Scientist: This site on the ribonuclease P protein component of Sodaliphilus pleomorphus features a helix-borne phenylalanine, with a lysine-rich loop nearby.

The target sequence is: MENNRLYKREKLCSRTAIARTFDCGHSLMAYPLRAVYHMGPSRPEAPARFMITIPKKKIHTAVQRVALRRRTREAYRLNRQLLLPALEAAGRSLDVAFIYLAKDEVAPYAVIEEKMRDILTRIAQATHD

The starting binder, an 81-residue, three-helix minibinder, is: DLLDEAEDIIEELLDMLAEVDSDSELYREIDRALLRTFRLAIDIEDGLISEEEARRRIREARRRFRRLRREYRRVMRERRR

Colleague: That phenylalanine is target Phe22, which meets binder helix 2, while helix 1 faces the loop. All structures and binding effects here are predictions, not experimental findings. Each mutant of the binder is compared with the reference, the best design so far.

Scientist: The binder's loop residue Leu48 grazes target Arg15. Does tryptophan in place of Leu48 improve or worsen predicted binding?

Colleague: Improves it, so this becomes the reference. Tryptophan rests against target Arg15, probably because its broad ring suits arginine's flat, charged end.

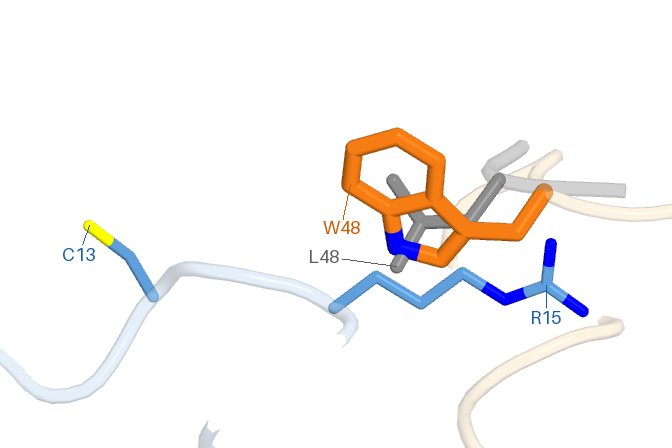
Tryptophan (orange) in place of Leu48 (gray), with target Cys13 and Arg15 (blue). Dashes in these pictures mark polar contacts in a single prediction; the discussion ignores those that don't recur across predictions.

Scientist: Leu17 in helix 1 brushes target Arg34. Is alanine in its place an upgrade or a downgrade?

Colleague: Neither; a predicted sideways move, so leucine stays. The contact disappears and apparently matters little.

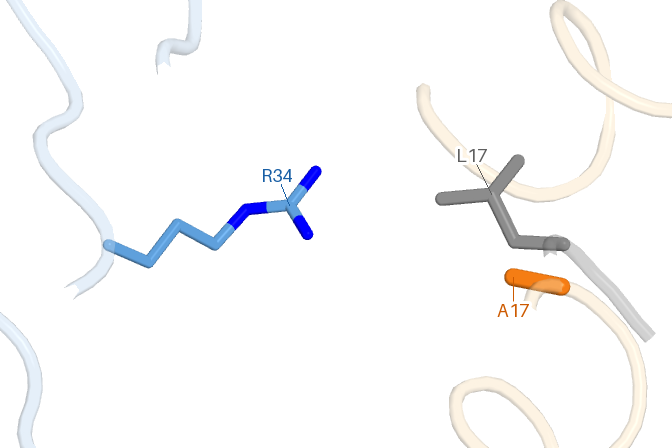
Alanine in place of Leu17, with target Arg34.

Scientist: In helix 2, Glu25 has no stable target contact and Asp43 salt-bridges target Arg15. Would arginine in place of Glu25 and phenylalanine in place of Asp43 be expected to raise or lower binding?

Colleague: Raise it, most likely; both are kept. Phe43 lies against target Arg15, which no longer sits close to binder Arg39 and Arg57. Aromatic packing and less repulsion may help, though neither substitution is isolated.

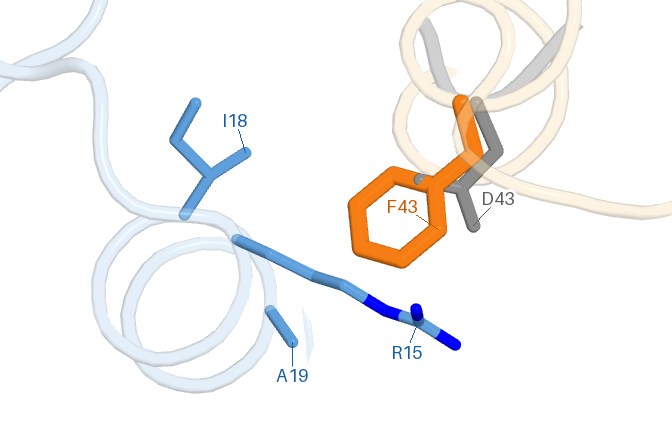
Phenylalanine in place of Asp43, with target Arg15, Ile18 and Ala19.

Scientist: Helix 2's Leu34 and Phe43 touch target Arg34 and Arg15 respectively, and its Glu45 salt-bridges target Lys56. What's the outcome of phenylalanine in place of Leu34, leucine in place of Phe43 and glycine in place of Glu45?

Colleague: A large predicted reduction, with no reliable placement of the binder. Glycine removes a charge and may loosen the helix, but any of the three could be responsible.

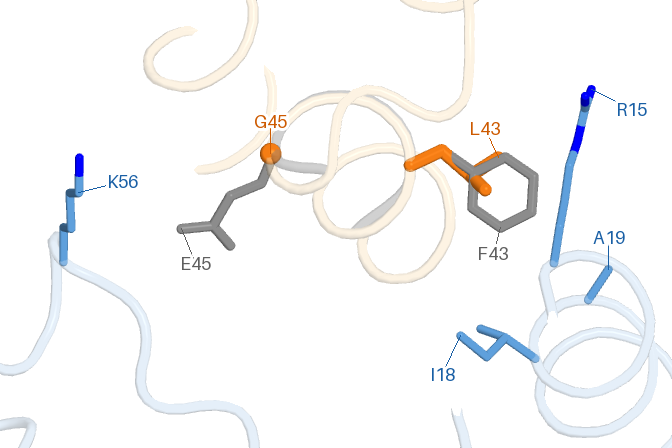
Leucine in place of Phe43 and glycine in place of Glu45, with target Arg15, Ile18, Ala19 and Lys56.

Scientist: Binder Glu7 touches target Pro55 and Lys57 and hydrogen-bonds to that loop's backbone; binder Leu35 meets target Phe22 and Val36. What happens with glutamine in place of Glu7 and valine in place of Leu35?

Colleague: Predicted binding gets much weaker. Valine keeps both partners, while glutamine loses Pro55 and the backbone bonds to target Lys56 and Lys57. The loop may prefer a charged acceptor, though valine could also hurt.

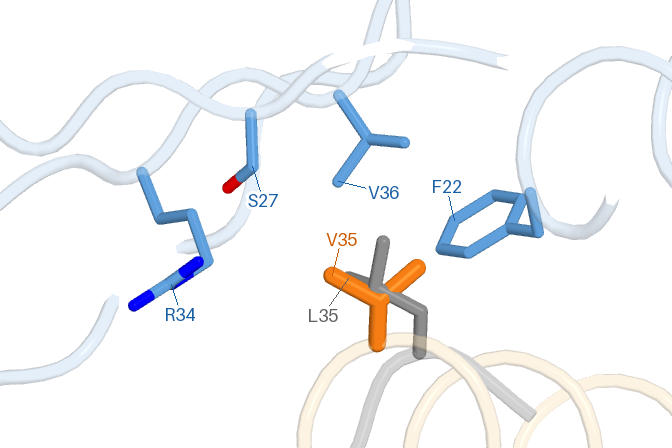
Valine in place of Leu35, with target Phe22 and Val36.

Scientist: Leu14 in helix 1 sits against target Leu101. Does glutamate in its place improve or worsen binding?

Colleague: Improves it in the prediction, giving a new reference. Glu14 salt-bridges target Lys58, and helix 2's contacts shift. An acid plausibly complements this basic loop.

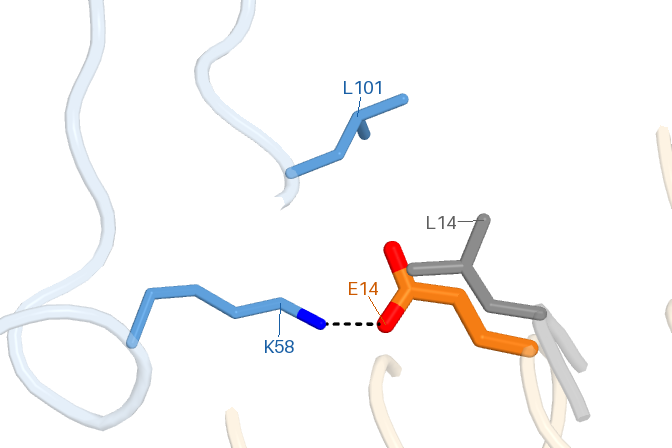
Glutamate in place of Leu14, with target Lys58 and Leu101.

Scientist: Ile10 in helix 1 and Glu29 in helix 2 lack lasting target contacts. Would glutamate in place of Ile10 and arginine in place of Glu29 raise or lower predicted binding?

Colleague: Lower it, most likely. Glu10 just reaches target Pro55, and binder Ile42 loses target Thr53, but the contacts offer no clear explanation.

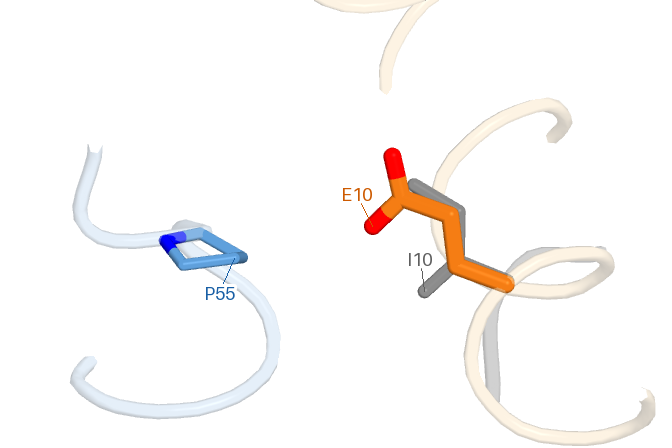
Glutamate in place of Ile10, with target Pro55.

Scientist: Ala61 in helix 3 is away from the target. What's the outcome of leucine in its place?

Colleague: No meaningful predicted shift, presumably because leucine doesn't reach the target either. Alanine stays.

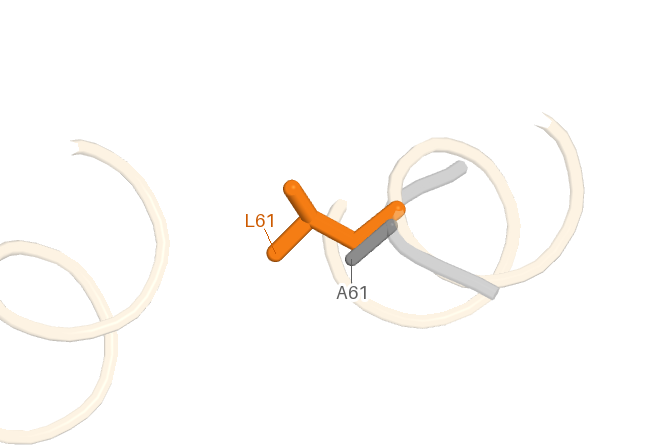
Leucine in place of Ala61, with no target residue close enough to draw.

Scientist: Binder Glu7 holds the target's lysine loop. Binder Arg39 touches target Ala19 and Phe22 and salt-bridges Asp23, while binder Phe43 covers target Arg15 and Ile18. What happens with arginine in place of Glu7, methionine in place of Arg39 and valine in place of Phe43?

Colleague: Modelled binding gets far weaker, and no dependable bound arrangement emerges. Repulsion from the lysines, a lost salt bridge and a missing ring could each contribute.

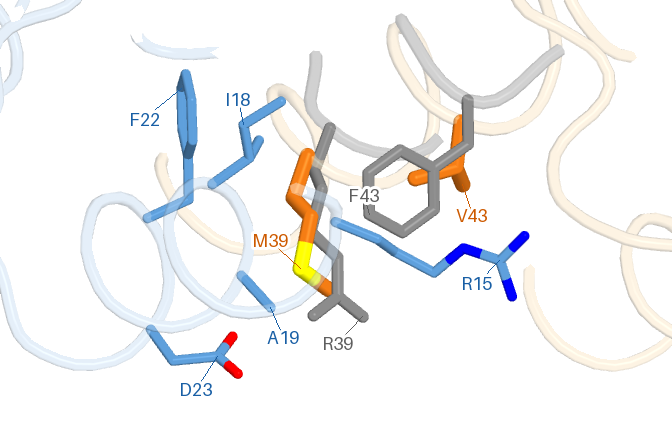
Methionine in place of Arg39 and valine in place of Phe43, with target Arg15, Ile18, Phe22 and Asp23.

Scientist: Binder Glu14 pairs with target Lys58. Does tyrosine in place of Glu14 improve or worsen predicted binding?

Colleague: Worsens it greatly. Tyrosine hydrogen-bonds to target Arg34 and touches Leu101, but the Lys58 bridge goes, as does binder Asp4's bridge to target Lys57. Charge seems more useful here than the packing that leucine or tyrosine offers.

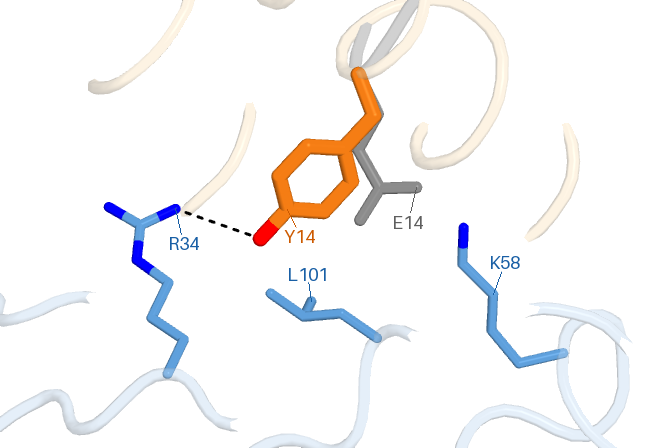
Tyrosine in place of Glu14, with target Arg34, Lys58 and Leu101.

Scientist: Asp46 in helix 2 has no regular target partner. Is arginine in its place an upgrade or a downgrade?

Colleague: Neither, by the prediction, so the reference stands. Arginine skims target Cys13, Ile18 and Met51. Helix 2 gains packing while helix 1 loses some, perhaps cancelling out.

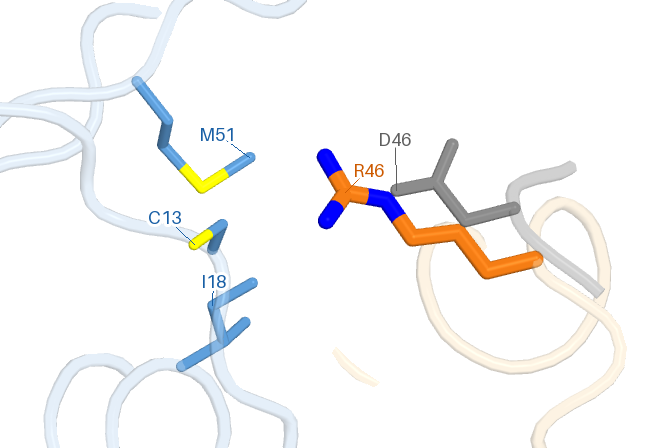
Arginine in place of Asp46, with target Cys13, Ile18 and Met51.

Scientist: Binder Phe38 nestles against target Phe22 and Ile99, while binder Ile10 has no firm contact. Would glutamate in place of Ile10 and threonine in place of Phe38 be expected to raise or lower binding?

Colleague: Lower it, most likely. Threonine keeps target Phe22 but loses Ile99, and Glu10 finds no partner. Reduced hydrophobic coverage may matter, but both mutants carrying Glu10 fare worse, so the cause is uncertain.

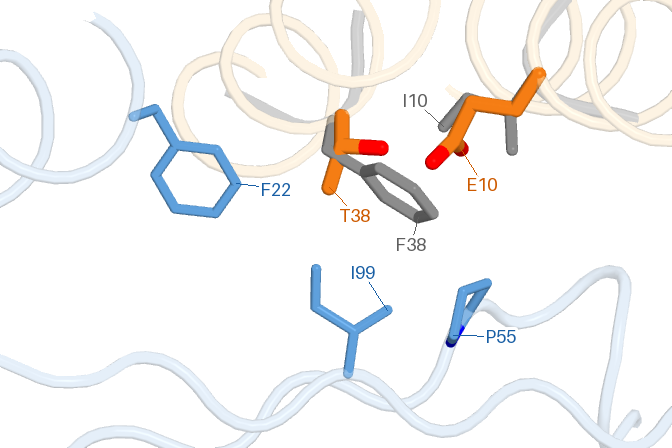
Threonine in place of Phe38 and glutamate in place of Ile10, with target Phe22, Pro55 and Ile99.

Scientist: Asp4 in helix 1 salt-bridges target Lys57. What's the outcome of glycine in its place?

Colleague: No meaningful shift in computed binding; aspartate stays. Glycine hardly reaches Lys57, but neighbouring binder acids probably compensate.

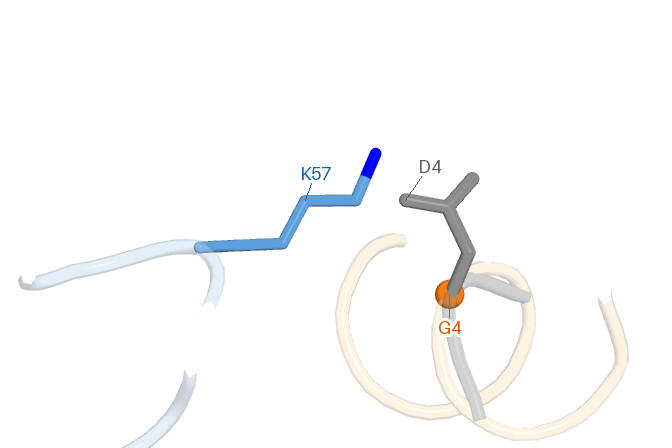
Glycine in place of Asp4, with target Lys57.

Scientist: Binder Leu35 now touches target Phe22 and Arg34; binder Asp46 and helix 3's Arg80 have no stable partners. What happens with lysine in place of Leu35, arginine in place of Asp46 and asparagine in place of Arg80?

Colleague: Predicted binding improves, and all three enter the reference. Lys35 lies along target Phe22 and Val36 and hydrogen-bonds to Gly25's backbone, while binder Asp31 gains a bond to target Ser27. Arg46 makes only glancing contacts and Asn80 nothing steady. Since Arg46 alone looks neutral, lysine's greasy stem and polar tip are a plausible but unproven cause.

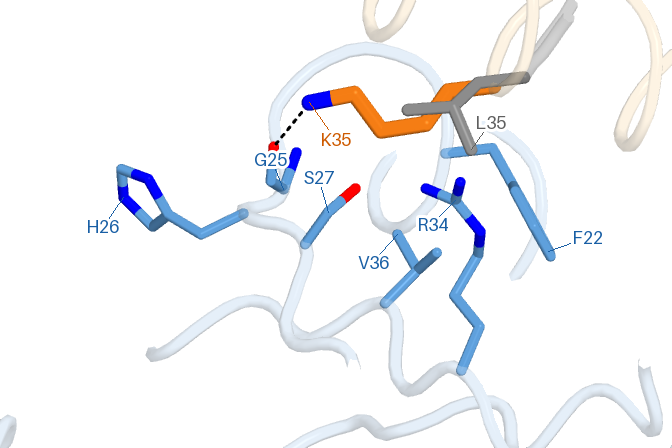
Lysine in place of Leu35, with target Phe22, Gly25, Ser27 and Val36.

Scientist: The binder's terminal Asp1 is unengaged, and its Asp4 pairs with target Lys57. Does glycine in place of each improve or worsen predicted binding?

Colleague: Neither; it looks neutral and isn't kept. Gly4 only grazes Lys57 and binder Glu11 stops leaning on it, again suggesting that this lysine has partners to spare.

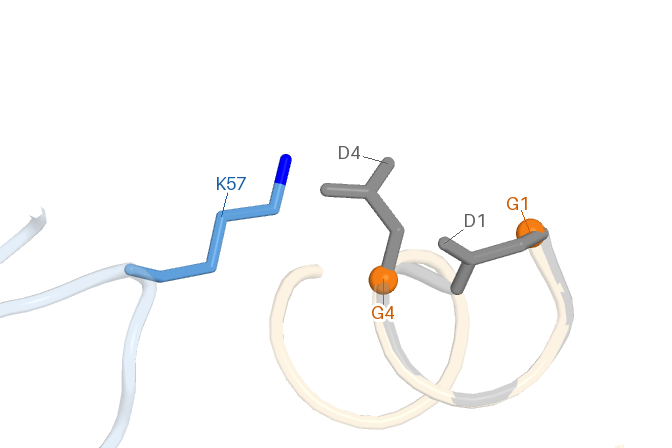
Glycines in place of Asp4 and Asp1, with target Lys57.

Scientist: The binder's terminal Arg81 has no lasting target contact. Is glutamine in its place an upgrade or a downgrade?

Colleague: A predicted sideways move, probably because glutamine is equally uninvolved. Arginine stays.

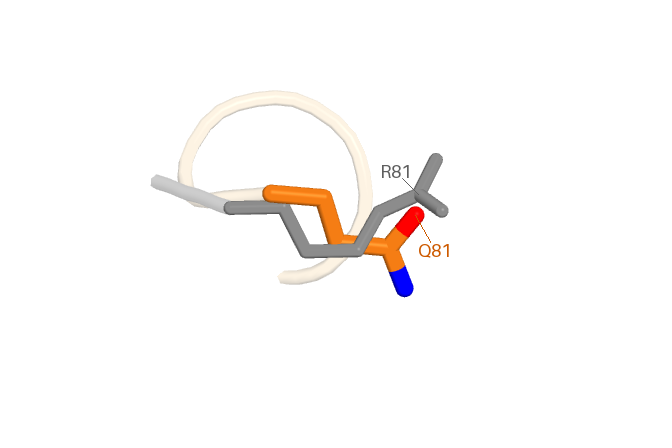
Glutamine in place of Arg81, with no target residue close enough to draw.

Scientist: Binder Glu11 touches target Lys57 and salt-bridges Lys103; helix 3's Glu71 is off the interface. Would serine in place of Glu11 and leucine in place of Glu71 raise or lower predicted binding?

Colleague: Neither; they likely leave it unchanged, so the reference stands. Neither engages the target, and binder Asp4 also loses its bridge. The contacts don't explain why this costs so little.

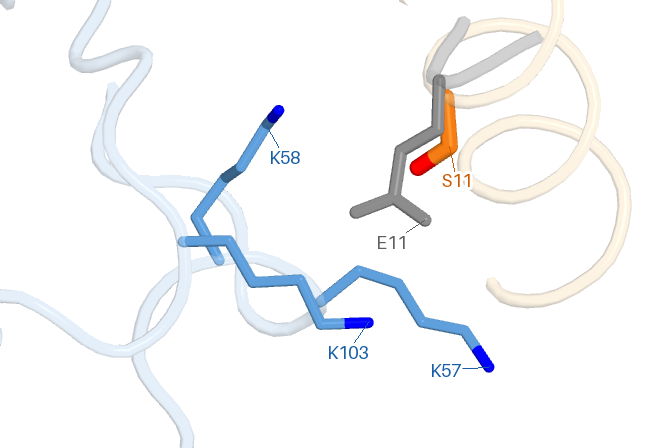
Serine in place of Glu11, with target Lys57, Lys58 and Lys103.

Scientist: Binder Lys35 contacts target Phe22, Val36 and Gly25; binder Ile42 meets target Ile18, Phe22 and Met51; binder Phe43 covers target Arg15. What's the outcome of isoleucine in place of Lys35, valine in place of Ile42 and tryptophan in place of Phe43?

Colleague: A large predicted reduction. Tryptophan adds target Ile18 and Ala19, but isoleucine loses the Gly25 bond, valine retains only Met51, and binder Asp31 releases target Ser27. Lost hydrogen bonds and thinner packing around Phe22 may be responsible.

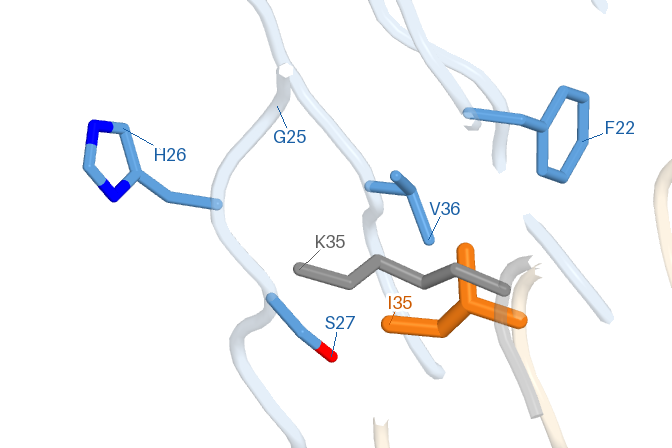
Isoleucine in place of Lys35, with target Phe22, Gly25, Ser27 and Val36.

Scientist: Binder Leu34 rests on target Arg34, and binder Arg39 spans target Ala19, Phe22 and Asp23. What happens with histidine in place of Leu34 and asparagine in place of Arg39?

Colleague: Predicted binding gets weaker. Histidine adds a hydrogen bond to target Arg34, but asparagine reaches only Phe22, and binder Glu7 loses its backbone bond to target Lys57. The missing Asp23 salt bridge may contribute, though neither substitution is isolated.

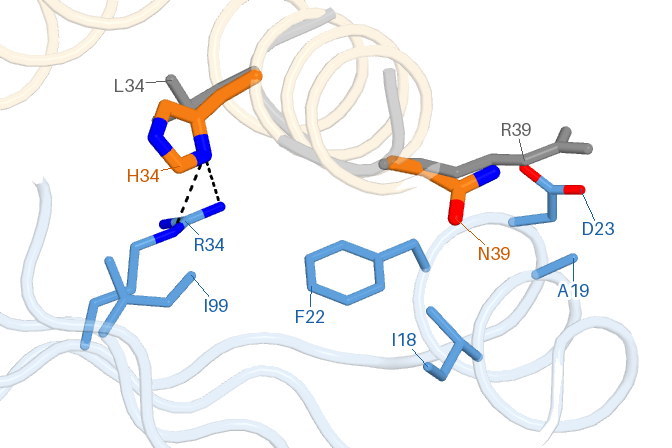
Asparagine in place of Arg39 and histidine in place of Leu34, with target Ala19, Phe22, Asp23 and Arg34.

Scientist: Which design comes out best overall?

Colleague: The one carrying Glu14, Arg25, Lys35, Phe43, Arg46, Trp48 and Asn80. It is predicted to bind far better than the start, with a confidently modelled interface.

Its sequence is: DLLDEAEDIIEELEDMLAEVDSDSRLYREIDRALKRTFRLAIFIERGWISEEEARRRIREARRRFRRLRREYRRVMRERNR

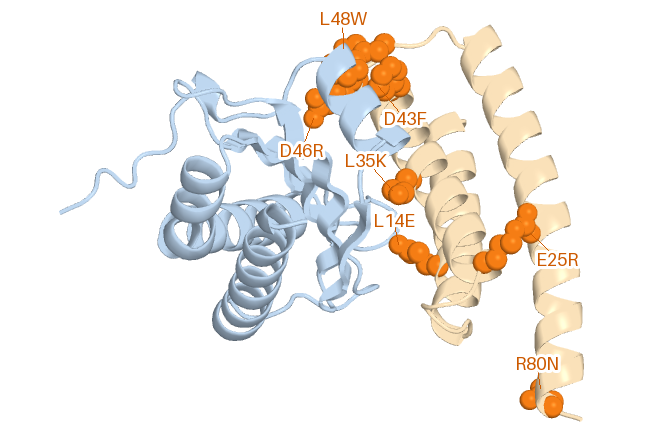
The final complex, with the target pale blue, the binder pale orange and side chains differing from the start as orange spheres.

Scientist: So what does this target want from a binder?

Colleague: The predictions favor acids facing the lysine loop, especially binder Glu7 at its backbone and Glu14 beside target Lys58. Around target Phe22, they favor substantial hydrophobes at binder positions 38 and 42, flanked by long, basic Lys35 and Arg39, whose tips reach target Gly25 and Asp23. Against target Arg15, they favor aromatic rings at binder positions 43 and 48. Of these preferences, only those at 14 and 48 rest on single substitutions.

Binder Asp4, Glu11 and the chain ends look tolerant. The predictions argue against trading Glu14's charge for bulk and, less certainly, against removing Glu7's negative charge, shortening the side chains around target Phe22, or putting an acid at binder position 10.